# Sequence substitutions in a minibinder against KdsC

The target was bacterial 3-deoxy-D-manno-octulosonate 8-phosphate phosphatase (KdsC).

Target sequence: MQDLQARARQIELVIFDVDGVLTDGSLFLGDDGQEYKAFNSKDGHGMKMLQQAGVKIAIITGRTSEVVRIRMQSLGIEHVFQGIENKLEAYEELKRRLRLDDAQIAYVGDDVVDLPVMTRVGLAICVADGHALVRRHAHWTTSHAGGRGAAREVCELLMDAQGKLAAALDAYLA

Starting binder sequence: SKSFPEKLEEFFKEFQSDEFWDPFREFLEKKGGKPTDEELDEFLEEMKKNFKKMREERERRFGFRRGRR

The two are predicted to dock like this:
Amino acid sequence: MQDLQARARQIELVIFDVDGVLTDGSLFLGDDGQEYKAFNSKDGHGMKMLQQAGVKIAIITGRTSEVVRIRMQSLGIEHVFQGIENKLEAYEELKRRLRLDDAQIAYVGDDVVDLPVMTRVGLAICVADGHALVRRHAHWTTSHAGGRGAAREVCELLMDAQGKLAAALDAYLA
Amino acid sequence: SKSFPEKLEEFFKEFQSDEFWDPFREFLEKKGGKPTDEELDEFLEEMKKNFKKMREERERRFGFRRGRR
Repeated sequence: MQDLQARARQIELVIFDVDGVLTDGSLFLGDDGQEYKAFNSKDGHGMKMLQQAGVKIAIITGRTSEVVRIRMQSLGIEHVFQGIENKLEAYEELKRRLRLDDAQIAYVGDDVVDLPVMTRVGLAICVADGHALVRRHAHWTTSHAGGRGAAREVCELLMDAQGKLAAALDAYLA
Repeated sequence: SKSFPEKLEEFFKEFQSDEFWDPFREFLEKKGGKPTDEELDEFLEEMKKNFKKMREERERRFGFRRGRR
């Protein structure tokens, strides 16, 4: 608990995978093969609050989807890497772009393709329904599943550790 | 006819609401993840109606706020 809080306090960037983290991993297809993704509104609200609190958000995903682009644009997320086979390459580019050290970065993943990045970051987080090996190598596992509040939970952890959660919530009580 | 991403982009130009995604997920789940184009268009029209109604109700409530005290 204290180690988790100490790690979370240093975070200036959180990186989310999409499928299995911001979604539950389901693939939805329409009549013409149109792909849909089912995001979570509470996750989106948490991600907006986190950015307003000064923590940057980035996306690294192996798939390419116009729906992901539209979603992240609506959330004001500028650093979106789609179609990535080697997540570590995207991670290293993002570090250079933002001038951050590993200790300042959190990564939220759910499957073994996330491990090359998760073993490097200052705060590695697995969603509740993530792969057992990923949970074993994470500093923390959420209580909510991917696409079902896990990202919201991460955002609140970071804001709380940085002493910013109460102020962020009070804006809605005014 | 427009693709789903195009329809979604147009919807968010008029209705920037974080509350879109939970109802959309529920809609997809009810359809077994395989909505027809007609079902999708009906869903989007219903969402437009609901968001317009909420905006109008908020305007009426805010417009009478001082009179409630």

All structures and effects on binding were computed predictions, not measurements.

## 1. D37K

D37K was predicted to improve binding greatly over the starting design. In binder helix 3, Asp37 had sat near the like-charged target Asp32, whereas Lys37 formed a backbone hydrogen bond to target Asp31. Binder Pro35 also traded its contact with target Tyr36 for Gly30 and Asp31. Relief of repulsion probably let the binder settle against this acidic loop. The mutant became the baseline.

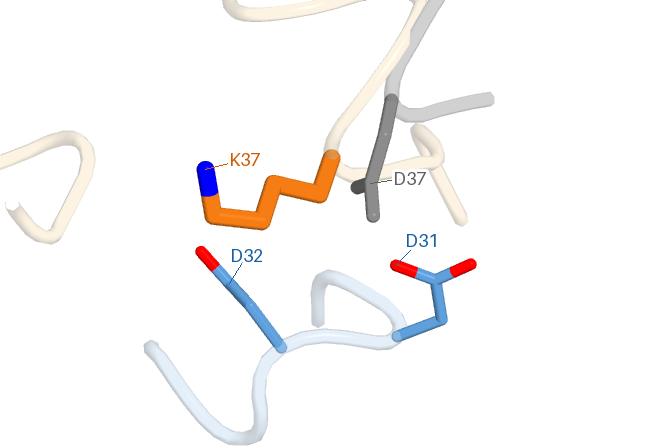
D37K beside target Asp31 and Asp32, with the old side chain in gray, the new one in orange and target residues in blue. Here and below, any dashes link polar atoms that lie close in one sampled model; a bond that most other predictions lack is treated as absent in the text.

## 2. P5Y

Against the baseline, P5Y was predicted to give a poorer binder. Pro5, in binder helix 1, had touched target Gln34 and Glu66. Tyr5 kept both, reached target Tyr36, Val67 and Ile70, and hydrogen-bonded to the Glu35 backbone. These added contacts did not explain the decline, and proline was retained.

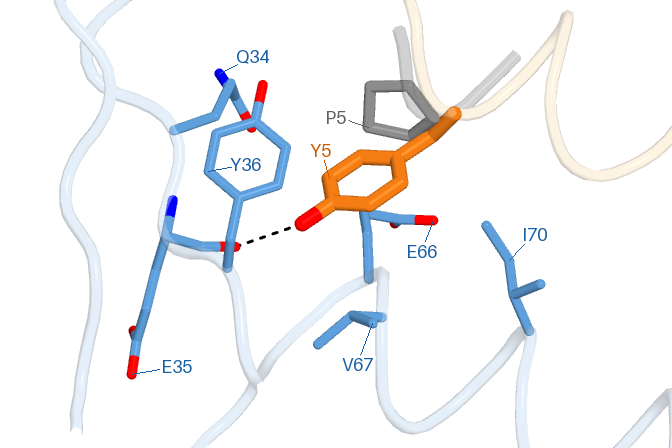
P5Y with target Gln34, Glu35, Tyr36, Glu66, Val67 and Ile70.

## 3. F4E

F4E caused a large loss in modelled complex formation and was discarded. Phe4 of binder helix 1 had rested against target Tyr36, but the mutant could not be placed reliably on the target. A charged carboxylate was presumably a poor replacement in this aromatic contact.

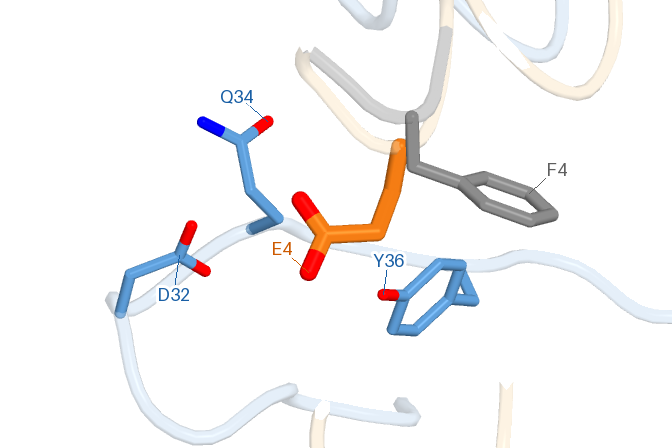
F4E with target Asp32, Gln34 and Tyr36.

## 4. F4M

The F4M mutant showed lower predicted affinity. Met4 still contacted target Tyr36, but binder Leu8 lost its contact with target Ile70. Hydrophobicity alone thus seemed insufficient, and the rigid ring may have positioned helix 1 better than a flexible chain. Phe4 was kept.

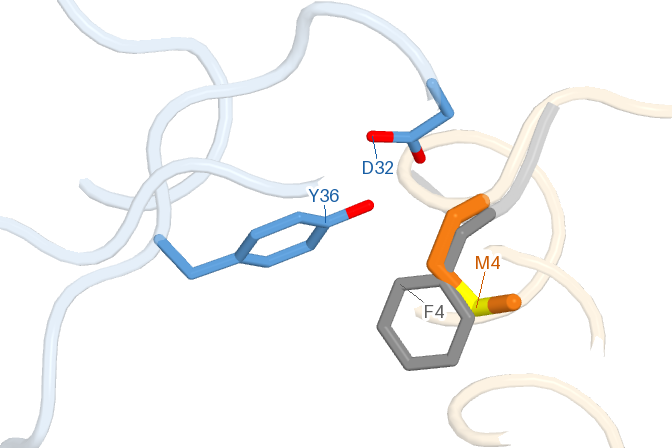
F4M near target Asp32 and Tyr36.

## 5. D18E

Taken alone, D18E was expected to tighten binding, and it was carried forward. In binder helix 2, Asp18 had formed salt bridges with target Lys48 and Arg71 and a backbone hydrogen bond to Ser41. Glu18 gave up only the Lys48 bridge and packed against target Ser41, Gly44 and His45, while binder Asp22 gained a hydrogen bond to Ser41. The extra methylene plausibly improved the fit while preserving the charge.

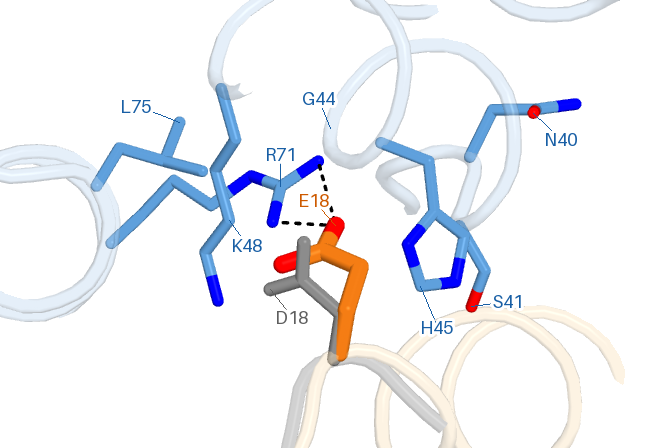
D18E among target Ser41, Gly44, His45, Lys48 and Arg71.

## 6. E18P+L28I

The predicted effect of E18P+L28I was much weaker binding, and neither helix 2 substitution was kept. Pro18 lost the salt bridge to target Arg71 and the packing against Ser41 and Gly44. Ile28 retained target Phe28 but, unlike leucine, missed Tyr36 and Ala38. Either loss could have contributed.

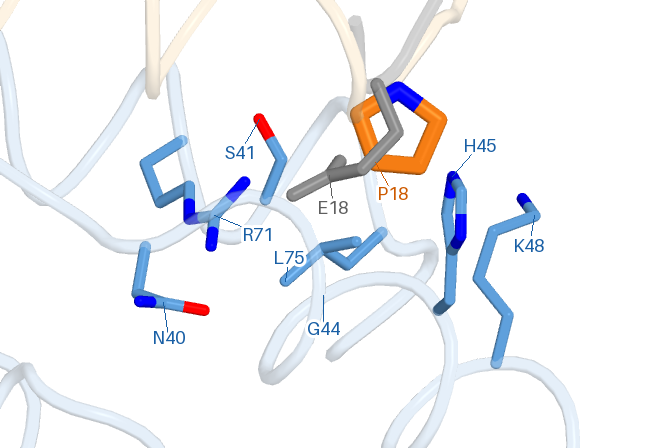
E18P with target Ser41, Gly44, His45 and Arg71.

## 7. P35V

With P35V, predicted binding held about steady, and the baseline was unchanged. In the binder loop, Val35 lost proline's contact with target Gly30, kept the main-chain hydrogen bond to Asp31 and added one to target Leu29. Valine has the amide hydrogen that proline lacks, and the new bond may have offset the lost packing.

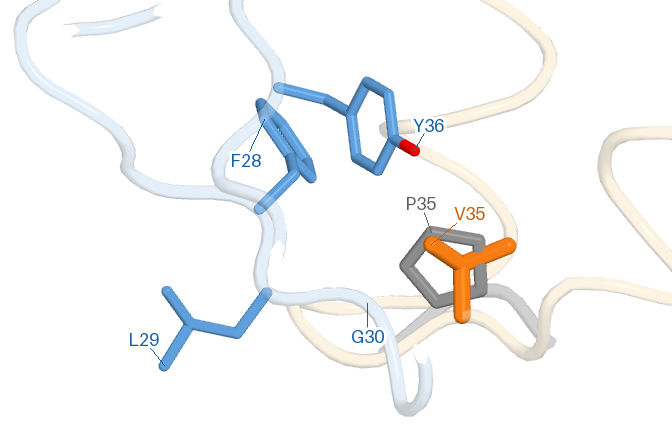
P35V beside target Phe28, Leu29, Gly30 and Tyr36.

## 8. P35D

P35D was predicted to leave a far poorer binder than the baseline and was rejected. Whereas Pro35 had lain against target Gly30 and Asp31, the mutant had no dependable bound arrangement. Repulsion from target Asp31 and Asp32 was one possible cause.

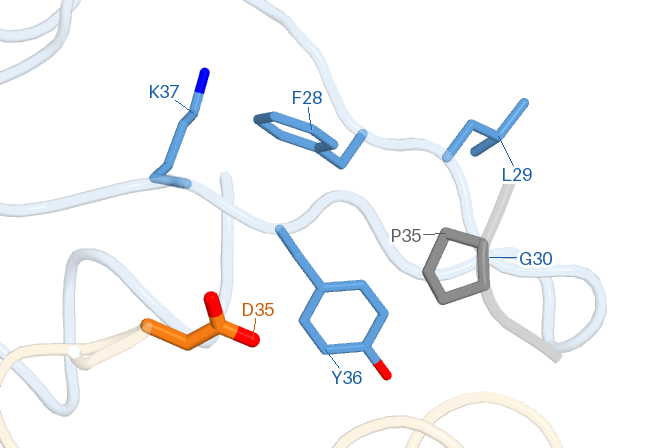
P35D overlaid on the earlier design's pose, near target Leu29, Gly30, Tyr36 and Lys37.

## 9. F12Y+D22E

F12Y+D22E brought a large loss in computed binding and was dropped. In binder helix 1, Tyr12 touched target Ser74 where phenylalanine had touched Ile70. In helix 2, Glu22 lost the hydrogen bonds of Asp22 to target Ser41 and found no stable partner, while binder Arg25 lost its bond to the target Phe39 backbone. Disruption of this polar network was a plausible cause, although neither substitution was isolated.

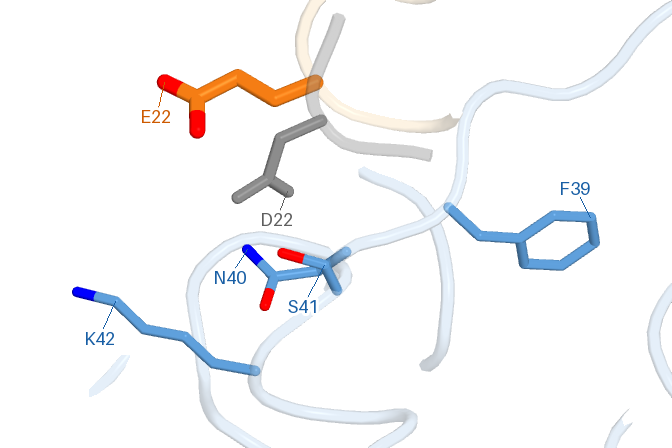
D22E with target Phe39, Asn40, Ser41 and Lys42.

## 10. E29L+P35R

For E29L+P35R, predicted affinity fell sharply, and the baseline stood. Glu29 of binder helix 2 had paired with target Arg148 despite lying near target Asp24, and Pro35 had contacted target Gly30 and Asp31. The mutant complex was too uncertain to interpret, and the loss could not be assigned to either substitution.

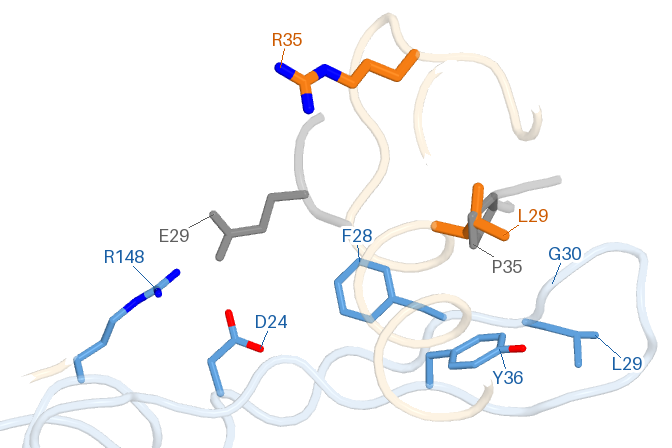
E29L+P35R overlaid on the earlier design's pose, with target Asp24, Phe28, Gly30 and Arg148.

## 11. E9D+E18D

The E9D+E18D mutant was expected to bind less tightly and was not adopted. Asp9, in binder helix 1, preserved the salt bridge to target Arg69 and the contact with Ile70. Asp18 paired with target Lys48 instead of Arg71 and no longer packed against Ser41, Gly44 or His45. The decline was consistent with undoing mutant 5, although E9D may also have contributed.

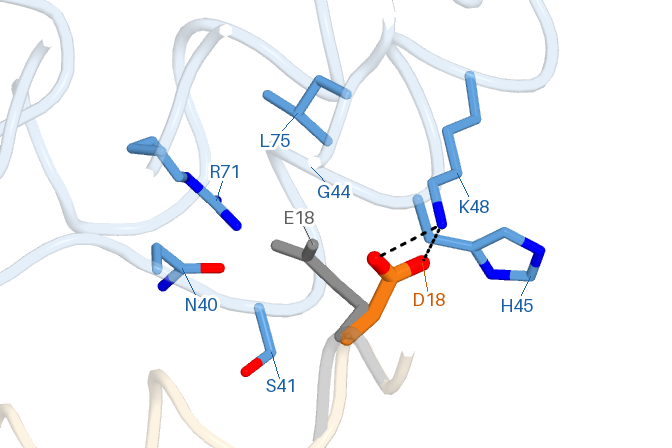
E18D among target Ser41, Gly44, His45, Lys48 and Arg71.

## 12. N50R

N50R was predicted to make binding neither appreciably stronger nor weaker. Neither side chain at this site in binder helix 3 made a lasting target contact, which probably explained the tolerance. Asn50 was retained.

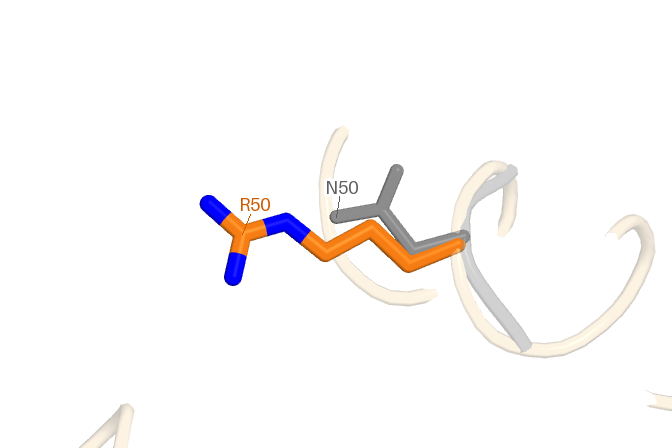
N50R, with no target residue close enough to be drawn.

## 13. F12L+P35V

With F12L+P35V, modelled binding improved, and both substitutions entered the baseline. Leu12 only grazed target Ile70 and Ser74, whereas Phe12 had packed against Ile70. Val35 again formed main-chain hydrogen bonds with target Leu29 and Asp31. Because P35V alone had been neutral, the gain appeared to require F12L, by itself or together with valine. The lighter contacts of Leu12 did not reveal why.

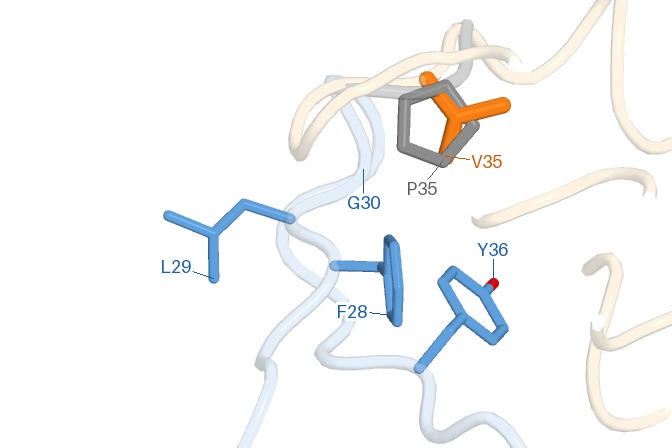
P35V in the double mutant, with target Phe28, Leu29, Gly30 and Tyr36.

## 14. E18D+D22E

Against the new baseline, E18D+D22E was predicted to give a poorer binder and was set aside. Asp18 kept the salt bridge to target Arg71 but lost Gly44 and His45, and Glu22 merely brushed target Phe39. Neither hydrogen-bonded to target Ser41 any longer. Since net charge was unchanged, side-chain length appeared to matter at one or both sites.

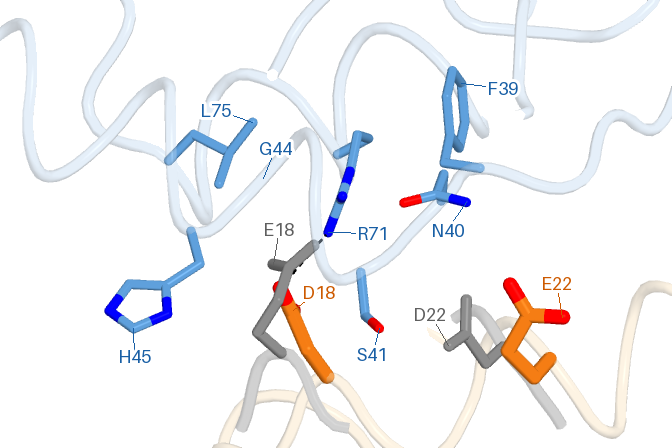
E18D+D22E with target Phe39, Ser41, Gly44, His45 and Arg71.

## 15. D22A

D22A produced a loss in modelled complex formation, so Asp22 was kept. Ala22 made no persistent target contact, giving up all of aspartate's bonds to target Ser41. Binder Glu18 and Glu19 also lost their hydrogen bonds to target Ser41 and His45, respectively. This single substitution suggested that the short carboxylate helped anchor the surrounding part of helix 2.

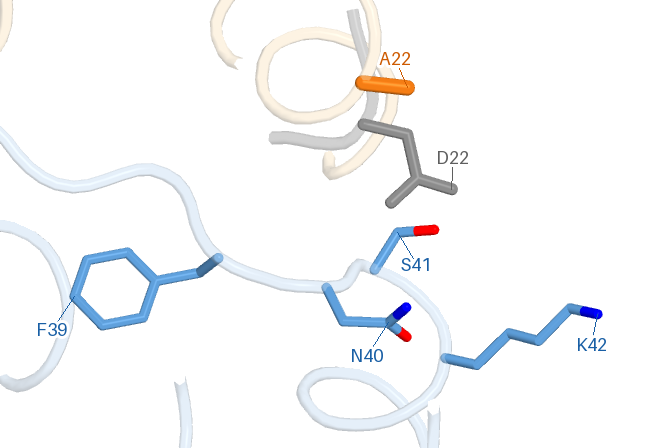
D22A beside target Phe39, Asn40, Ser41 and Lys42.

## 16. R25F

The R25F mutant had lower predicted affinity and was discarded. Arg25, in binder helix 2, had hydrogen-bonded to the target Phe39 backbone while lying near the like-charged target Arg148. Phe25 packed against target Asp24, Ala38 and Arg148 but lacked that bond, and binder Phe24 and Leu28 lost contact with target Tyr36 and Ala38, respectively. These losses apparently outweighed any relief of repulsion.

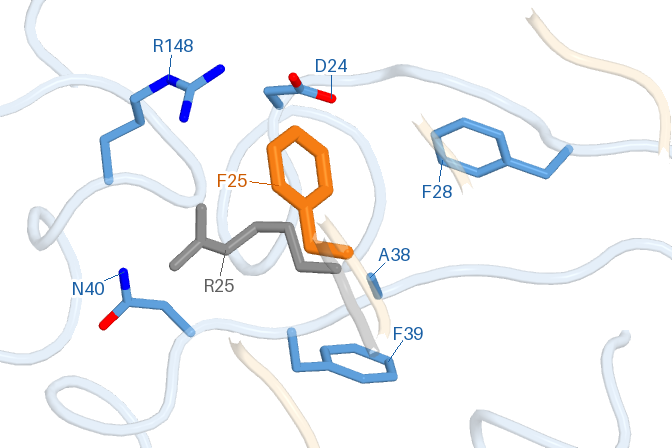
R25F with target Asp24, Ala38, Phe39 and Arg148.

## 17. L12T

The L12T mutant was expected to bind about as tightly as the baseline, which was retained. Thr12 lightly touched target Ile70 but no longer Ser74, and binder Phe24 lost its contact with target Tyr36. Position 12 seemed peripheral enough to accept a small polar residue.

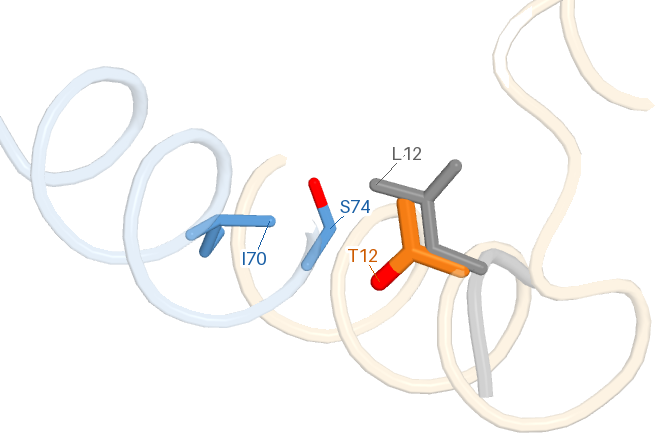
L12T near target Ile70 and Ser74.

## 18. E9V+V35A

The predicted effect of E9V+V35A was weaker binding, and the pair was rejected. Val9 still touched target Ile70 but could not form the salt bridge to Arg69, while Ala35 preserved the main-chain bonds to target Leu29 and Asp31. The lost charge pair was the more evident explanation, although neither substitution was tested alone.

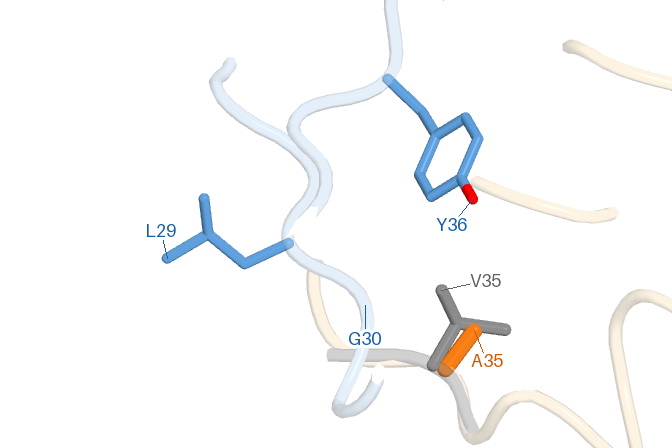
V35A beside target Leu29, Gly30 and Tyr36.

## Final design and target preferences

Mutant 13 was the best design, carrying F12L+D18E+P35V+D37K relative to the start. It had a confidently modelled interface and far better predicted binding than the starting design.

Final binder sequence: SKSFPEKLEEFLKEFQSEEFWDPFREFLEKKGGKVTKEELDEFLEEMKKNFKKMREERERRFGFRRGRR

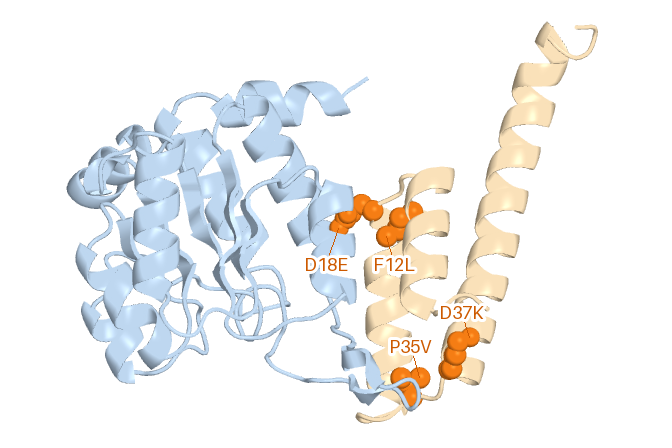
The final complex, with the target in pale blue, the binder in pale orange and side chains that differ from the start as orange spheres.

In binder helix 2, the predictions favored Glu18 against target His45 and Arg71, the shorter Asp22 at target Ser41, and Arg25 bonded to the target Phe39 backbone. In helix 1, they favored aromatic Phe4 against target Tyr36, and leucine or threonine at position 12 in designs carrying Val35. Binder Trp21 and Leu28 supplied hydrophobic packing, and Glu9 and Glu29 paired with target Arg69 and Arg148, although none of these was tested individually.

Along target Leu29 to Asp32, the predictions favored main-chain pairing through an uncharged binder residue 35, with lysine in place of aspartate at 37. They argued against acidic residues at binder positions 4, 35 and 37, and against aromatic replacements at 5 and 25, even though these added contacts.